# Fitting a nanobody to a GOLD domain-containing protein

The starting design is a 118-residue nanobody that sits against the strands of a GOLD domain-containing protein from Flavobacteriales, touching it with all three CDR loops and part of the framework. The structures here are computed rather than measured, so read every effect on binding as a prediction.

Target sequence: MKSLLKISLAAIIFGISFTSCKDDDDYQTIESVDKVKIDSVKIVNDTMDVFSVQSIRTYSTYSSGCKGFYGYDYVHLSDLERDITAYQFTTNGPCTQAIYTGANQINFRPQKVGTYTFKFWNGDNSWITKTIVVE

Starting design: EVQLVESGGGVVQPGGSLRLSCAASGFTSTISILYWYRQAAGIERELIATIDSDGDTRYVDSVKGRFTISRDNSENTMYLQMNSLRAEDTGLYYCARRELFSNNQQYWGQGTLVTVSS

Here is the predicted structure of the unmutated complex.
């Protein structure tokens, strides 16, 4: 019965193939989370309408394939002031040692007219300042 | 179960000082961002100060130079030293904690009342 043997072999191979993706050598867990500097910021429009939305894009450099973007801390210091810090994760190895740049975005939808000031943590005591005029 | 408990609120005259504490329990990591918020009657809760896991601090302009946030990770406690208190500082003060490592969630205390009476 050639067709039954083919079905049986396919089922066995298919079952075995599903288990290989969970080997310990391929599994990585997050070991730490810490601040990562924002190297640059891109804002498409420095003027926008209130209640409209635009994406603010940040770029960070990661020292290896074990590091990546974890999230932002987006702080409202006032109606018109925003401070942004980015966080990276670090996983256990092994990892590529290639340095890479990652991009991430914040959706900004202002609820109040005015000139918004954004500060992005750029390492140590350094901040990148950007403004958006909301009308 | 995780818990944040504020203490140190009270009644004080203008120009006086108070020190607030926020004791954390049940958290398994010190990789966190800590915040103080306050809420006056009829106003939305507002951020006043924050301190991250590296000890870097940020303050809103209305408290800058008068208030100092600090953290003691060995005691799982955050503090707010409030000096030169003014009537507009009256309100319910909340601590908040964002867990960066485990689940990226923010937790809140129940608040401690500060009254600055002239």
């Amino acid at each position: 019965m050639k067709s039954l043997l083919k079905i049986s072999l396919a089922a066995i191979i298919f079952g075995i193939s599903f288990t290989s993706c969970k080997d310990d050598d391929d599994y990585q867990t997050i070991e730490s989370v810490d601040k990562v500097k924002i190297d640059s910021v891109k804002i498409v429009n420095d003027t926008m309408d209130v209640f409209s939305v635009q994406s603010i894009r940040t770029y960070s450099t990661y020292s290896s394939g074990c590091k990546g973007f974890y999230g932002y801390d987006y702080v409202h210091l006032s109606d018109l002031e925003r401070d942004i810090t980015a966080y990276q994760f670090t996983t256990n190895g092994p990892c590529t040692q290639a340095i890479y740049t990652g991009a991430n975005q914040i959706n900004f939808r202002p609820q109040k007219v005015g000139t918004y000031t954004f500060k992005f943590w750029n390492g140590d005591n350094s901040w990148i300042t950007k403004t958006i005029v909301v009308e | 179960e995780v818990q944040l408990v504020e203490s140190g609120g009270g009644v004080v005259q203008p120009g006086g000082s108070l020190r607030l504490s926020c004791a954390a329990s049940g958290f398994t990591s010190t990789i966190s961002i800590l915040y103080w918020y306050r809420q006056a009657a009829g106003i939305e809760r507002e951020l006043i100060a924050t301190i991250d896991s590296d000890g870097d601090t940020r303050y809103v302009d209305s408290v800058k130079g008068r208030f100092t946030i600090s953290r003691d990770n060995s005691e799982n406690t955050m503090y707010l030293q409030m000096n030169s208190l003014r009537a507009e500082d009256t309100g319910l003060y909340y601590c908040a904690r964002r867990e960066l490592f485990s689940n990226n969630q923010q937790y809140w205390g129940q608040g401690t009342l500060v009254t600055v009476s002239s």

Residues are numbered sequentially along each chain, without an antibody scheme. In the binder's CDR1, Ile31 meets target Val33, Ile33 lies against Asp73 and Tyr87, and Tyr35 hydrogen-bonds to Asp73. CDR2 faces target Lys35, Asp83 and Trp127. CDR3 reaches target Ile30 through Ser32, along with Tyr70, Tyr72, Asp73 and Tyr87.

Each design is compared with the current lead, the best design up to that point.

## 1. D52I

Binder Asp52, in CDR2, rests against target Lys35 and forms a salt bridge with it. Is D52I predicted to be a gain-of-affinity substitution?

Result: No, predicted affinity falls sharply, and the starting design remains the lead. The variant cannot be placed reliably on the target. Isoleucine has no charge to offer Lys35, which probably accounts for the loss.

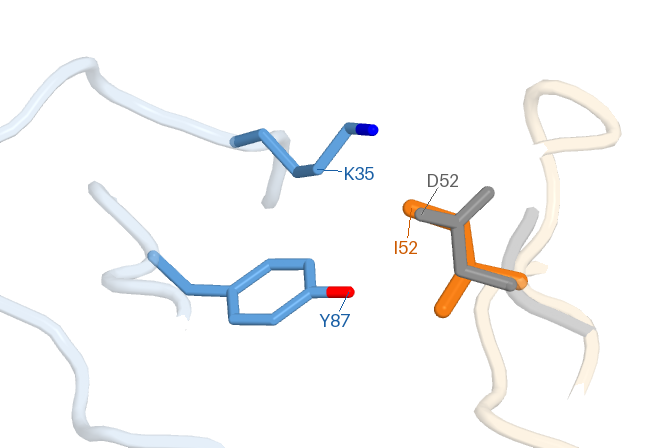
D52I overlaid on the earlier pose near target Lys35 and Tyr87, with the old side chain gray, the new one orange and target residues blue. Only one of the repeated predictions is pictured each time, with dashes for its possible hydrogen bonds; the discussion ignores those that don't recur across predictions.

## 2. R58F

Binder Arg58, in CDR2, touches target Asp83 and Trp127, forms a salt bridge with Asp83, and lies near the like-charged Lys119. State whether R58F is favourable or unfavourable for predicted binding.

Result: Strongly unfavourable, so the edit is dropped. No dependable binding arrangement emerges. Losing the charge pair with Asp83 may outweigh any relief from repulsion by Lys119.

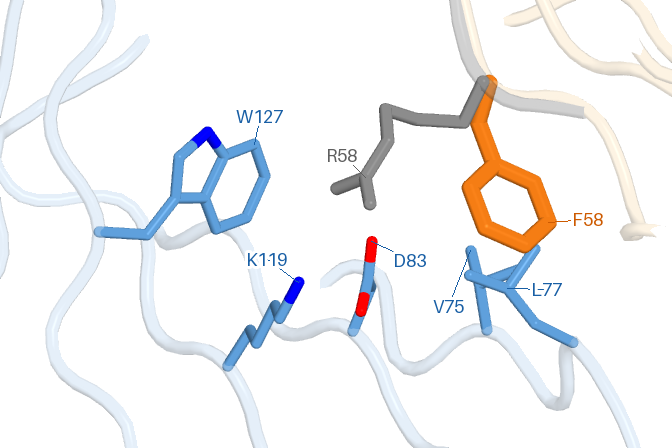
R58F overlaid on the earlier pose near target Asp83, Lys119 and Trp127.

## 3. L100I

Binder Leu100, in CDR3, leans on target Tyr87 while its backbone hydrogen-bonds to Tyr70. Does L100I improve modelled binding to the target?

Result: No, it makes predicted binding worse, and leucine stays. Isoleucine keeps the same contacts, so they do not explain the result. Branching nearer the backbone may suit this loop less well.

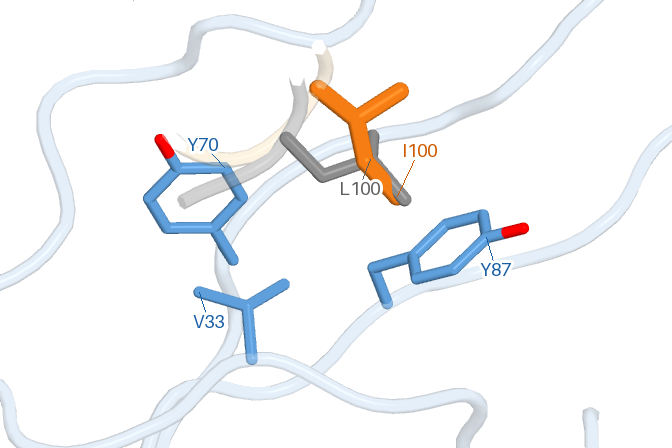
L100I with target Val33, Tyr70 and Tyr87.

## 4. N104V

Binder Asn104, in CDR3, only grazes target Tyr70. Is N104V expected to be a gain-of-affinity substitution?

Result: No, it reduces predicted affinity and is set aside. Valine's contact with Tyr70 is just as faint, leaving no evident cause at the interface.

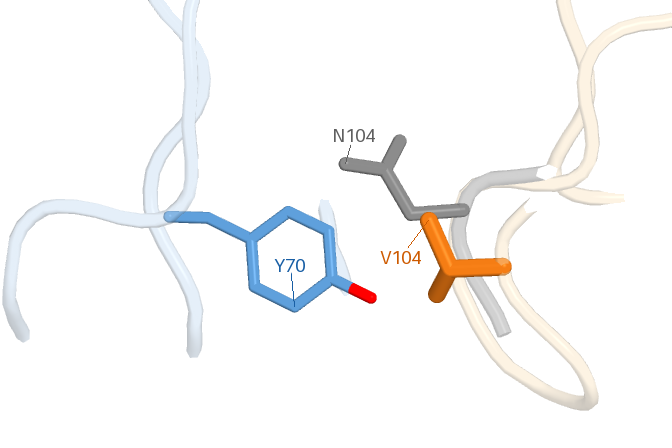
N104V beside target Tyr70.

## 5. F101L

Binder Phe101, in CDR3, lies across target Ile30, Glu31 and Ser32. State whether F101L is favourable or unfavourable for computed binding.

Result: Favourable, and this design becomes the current lead. Leu101 keeps only the contact with Ser32, so the gain does not come from touching more residues. A smaller, more flexible side chain may settle more easily against this partly polar stretch.

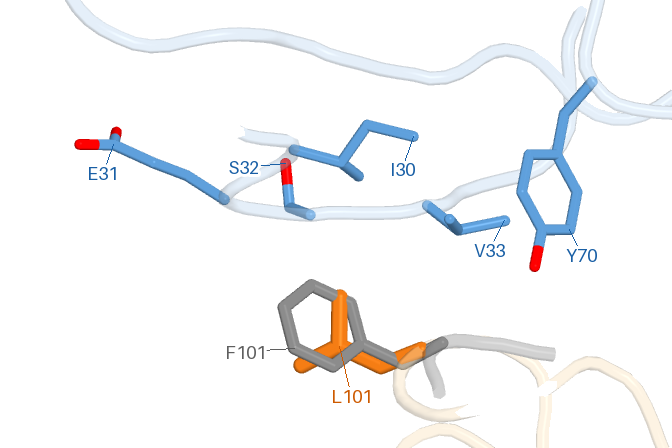
F101L with target Ile30, Glu31 and Ser32.

## 6. D56H

Binder Asp56, in CDR2, forms a salt bridge with target Lys35. Does D56H improve predicted binding?

Result: No, it is roughly neutral and is not kept. His56 merely brushes Lys35. Packing is also lost between binder Leu47, Asp52 and Arg58 and target Val75, Lys35 and Trp127, respectively. The tolerance suggests that the Asp56 salt bridge contributes little.

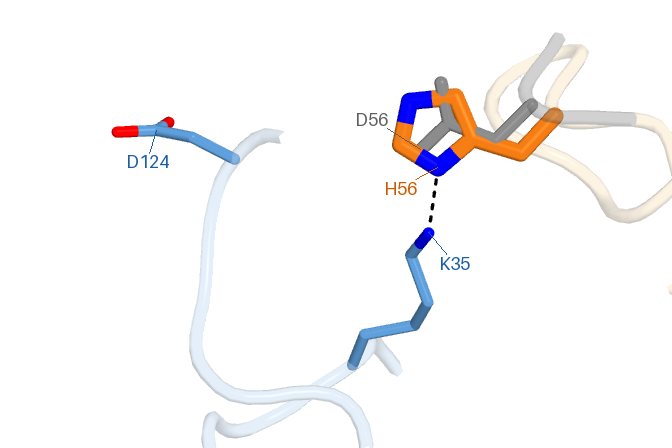
D56H with target Lys35 and Asp124.

## 7. R58M

In the current lead, binder Arg58 rests against target Asp83 and Trp127, though this model shows no salt bridge. Is R58M predicted to be a gain-of-affinity substitution?

Result: No, it greatly reduces predicted affinity, and arginine stays. Met58 still touches Asp83 but loses Trp127. Methionine, like phenylalanine, is uncharged, which suggests that a positive charge near Asp83 matters.

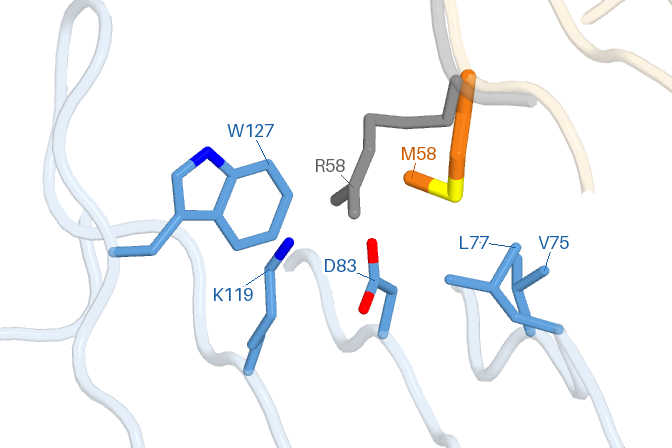
R58M with target Leu77, Asp83 and Trp127.

## 8. R98K

Binder Arg98, in CDR3, forms a salt bridge with target Asp73 and a hydrogen bond to the backbone of Tyr72. State whether R98K is favourable or unfavourable for modelled binding.

Result: Unfavourable, so the lead stands. Lys98 preserves the salt bridge but loses the hydrogen bond, and binder Asn104 no longer lies against target Tyr70. Arginine's broad guanidinium group can reach neighbouring partners at once, which lysine may be unable to do here.

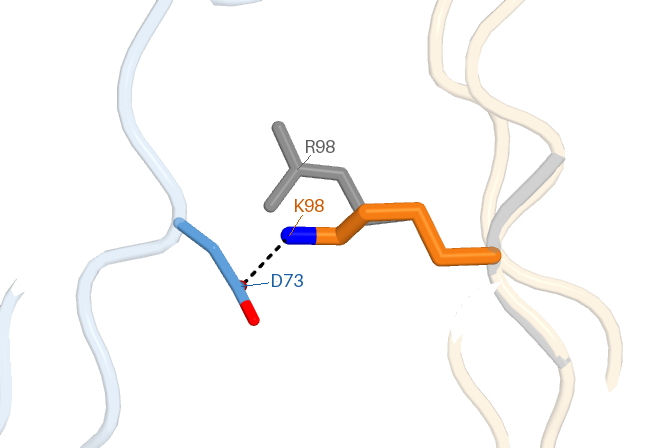
R98K beside target Asp73, with the old binder overlaid on the new pose.

## 9. L100F

Binder Leu100 now touches target Val33 and Tyr87 and retains its backbone hydrogen bond to Tyr70. Does L100F improve computed binding?

Result: No, it makes predicted binding worse and is discarded. Phe100 keeps those contacts and adds packing against Tyr70, but binder Leu101 loses target Ser32. The larger ring may make room for itself at its neighbour's expense.

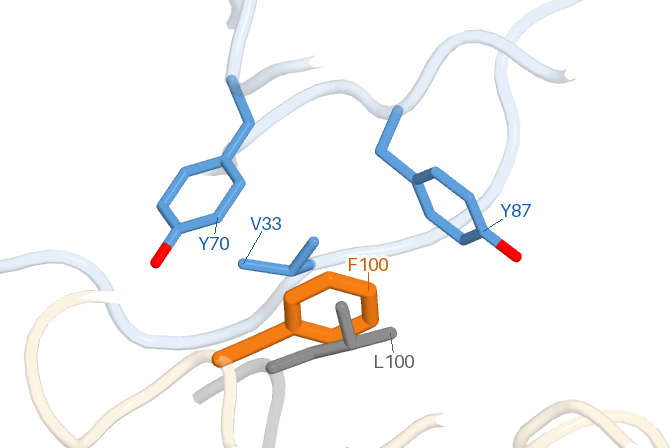
L100F with target Val33, Tyr70 and Tyr87.

## 10. N104G

In the current lead, binder Asn104 sits against target Tyr70. Is N104G expected to be a gain-of-affinity substitution?

Result: No, predicted affinity is about unchanged, and asparagine stays. The Gly104 backbone hydrogen-bonds to Tyr70, and binder Ile31 gains contact with target Ser32. Meanwhile, binder Arg98 loses its bonds to target Tyr72 and Asp73. The gains and losses plausibly cancel.

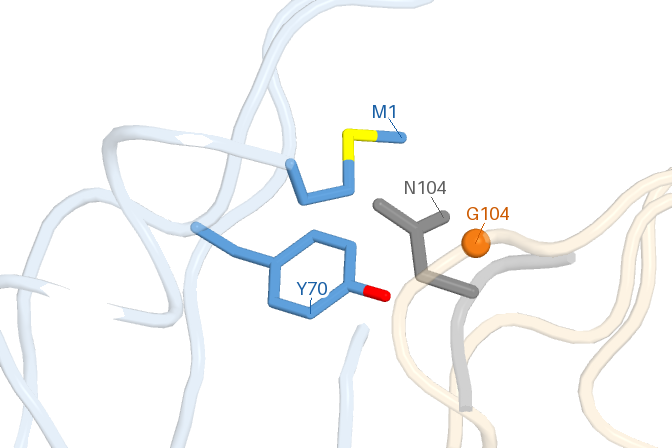
N104G with target Met1 and Tyr70.

## 11. D56L

Binder Asp56 still forms its salt bridge with target Lys35. State whether D56L is favourable or unfavourable for predicted binding.

Result: Favourable, and the current lead now carries F101L and D56L. Leu56 gives up the salt bridge and nestles against target Trp127. With binder Asp52 and Asp54 available to pair with Lys35, a hydrophobic contact is probably worth more than further negative charge. The more polar histidine makes no such contact, consistent with its neutral outcome.

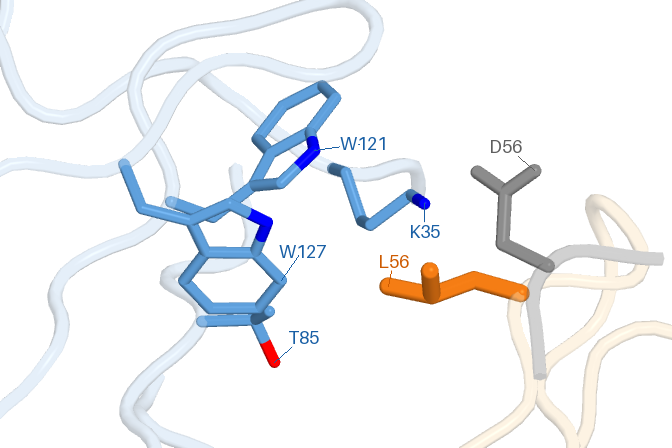
D56L with target Lys35, Thr85, Trp121 and Trp127.

## 12. I33L

Binder Ile33, in CDR1, fits against target Asp73 and Tyr87. Does I33L improve modelled binding to the target?

Result: No, it makes predicted binding worse, and isoleucine is retained. Leucine touches the same residues, so the contacts give no explanation. The precise shape of the side chain may matter.

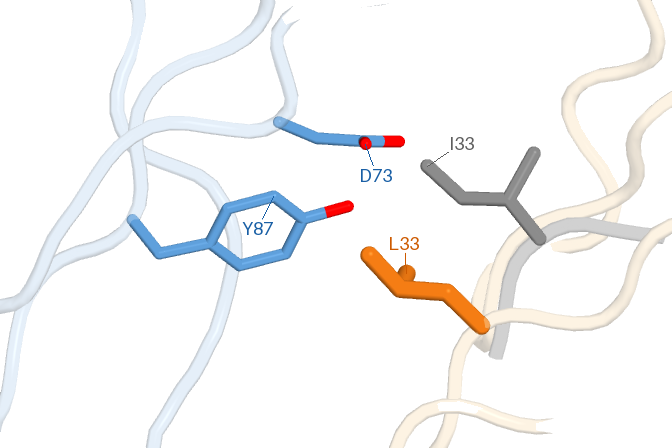
I33L with target Asp73 and Tyr87.

## 13. I33Y

This edit puts tyrosine where binder Ile33 meets target Asp73 and Tyr87. Is I33Y predicted to be a gain-of-affinity substitution?

Result: No, predicted affinity drops steeply, and the lead is unchanged. The variant's position on the target is too uncertain to assign contacts. A site that disfavours even leucine probably has little room for an aromatic ring.

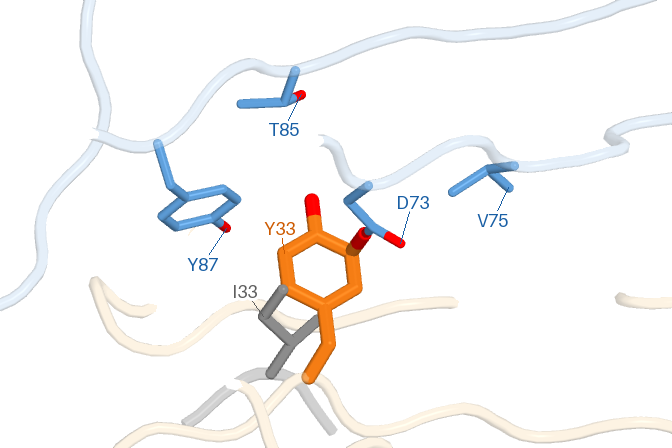
I33Y with target Asp73, Val75, Thr85 and Tyr87.

## 14. L100F

With D56L in place, binder Leu100 touches target Val33, Tyr70 and Tyr87, and its backbone hydrogen-bonds to Tyr70. State whether L100F is favourable or unfavourable for computed binding in this setting.

Result: Unfavourable again, so leucine stays. Phe100 keeps the same partners and binder Ile31 gains target Ser32, but binder Leu101 once more loses Ser32. The repetition supports the idea that extra bulk disturbs the loop.

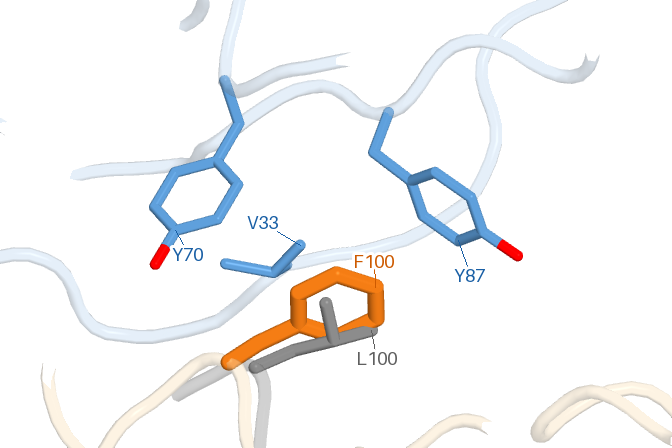
L100F with target Val33, Tyr70 and Tyr87, the old binder overlaid on the new pose.

## 15. S53T

Binder Ser53, in CDR2, makes no consistent contact with the target. Does S53T improve predicted binding?

Result: Yes, and it joins F101L and D56L in the current lead. Thr53 reaches target Tyr87. Threonine keeps the hydroxyl and adds a methyl group, which likely fills a small gap beside the aromatic ring.

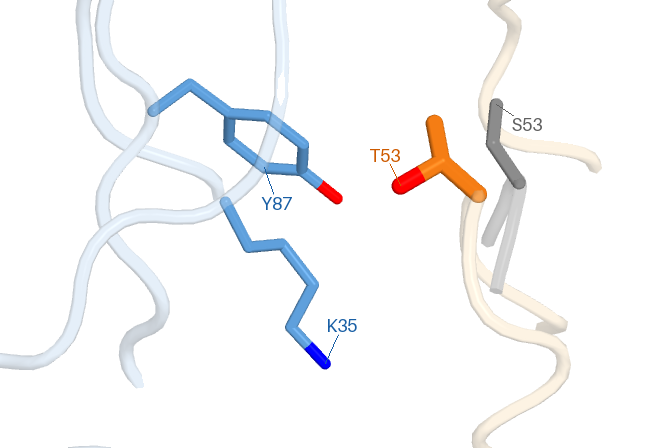
S53T with target Lys35 and Tyr87.

## 16. D52G

Binder Asp52 still lies against target Lys35 in a salt bridge. Is D52G expected to be a gain-of-affinity substitution?

Result: No, it reduces predicted affinity by a large margin and is dropped. Modelling yields no trustworthy placement. Since bulky isoleucine and tiny glycine both fare badly, the missing carboxylate is a likelier cause than size.

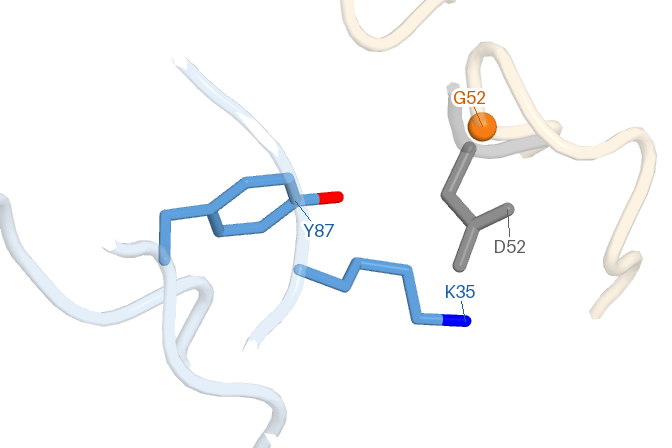
D52G overlaid on the earlier pose near target Lys35 and Tyr87.

## 17. R58N

Binder Arg58 now lies along target Leu77 and forms a salt bridge with Asp83. State whether R58N is favourable or unfavourable for modelled binding.

Result: Strongly unfavourable, and arginine stays. Asn58 still touches Leu77 and hydrogen-bonds to Asp83, but a neutral amide apparently cannot replace the charge. Aromatic, aliphatic and polar replacements all point the same way.

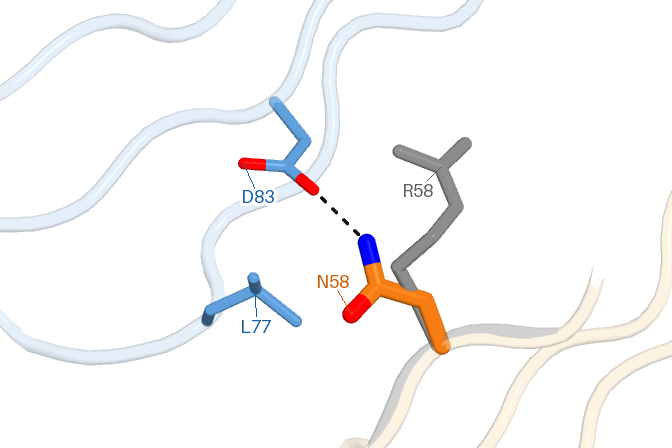
R58N with target Leu77 and Asp83, the old binder overlaid on the new pose.

## What this target wants from a binder

The best design carries S53T, D56L and F101L. It is predicted to bind far better than the start, and its interface is modelled with confidence.

Final design: EVQLVESGGGVVQPGGSLRLSCAASGFTSTISILYWYRQAAGIERELIATIDTDGLTRYVDSVKGRFTISRDNSENTMYLQMNSLRAEDTGLYYCARRELLSNNQQYWGQGTLVTVSS

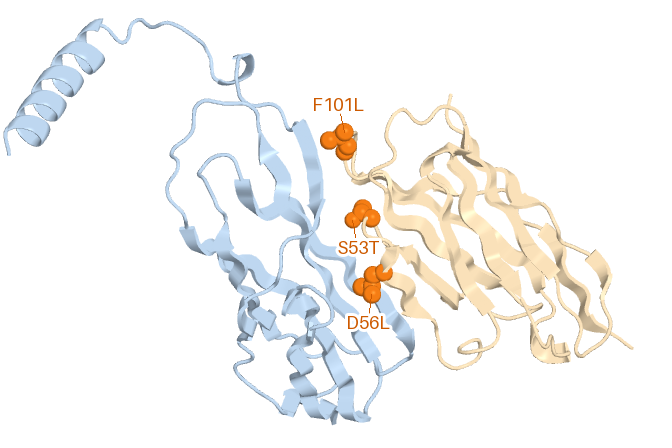
The final complex, with the target pale blue, the binder pale orange and the side chains changed by S53T, D56L and F101L as orange spheres.

The predictions favour charged anchors at specific sites: an aspartate at binder position 52 facing target Lys35, and an arginine at 58 facing Asp83. Arginine is also preferred over lysine at 98, opposite target Asp73. Binder Tyr35 and Asp54 add polar contacts, though their importance is untested.

Around these anchors, the predictions favour side chains of modest size and particular shape. On the binder, that means Ile33 and Thr53 against target Tyr87, Leu56 against Trp127, Leu100 among Val33, Tyr70 and Tyr87, and Leu101 beside Ser32.

They argue against removing the charge at binder position 52 or 58, placing aromatic rings at 33 or 100, exchanging leucine and isoleucine at either of those sites, and putting valine at 104.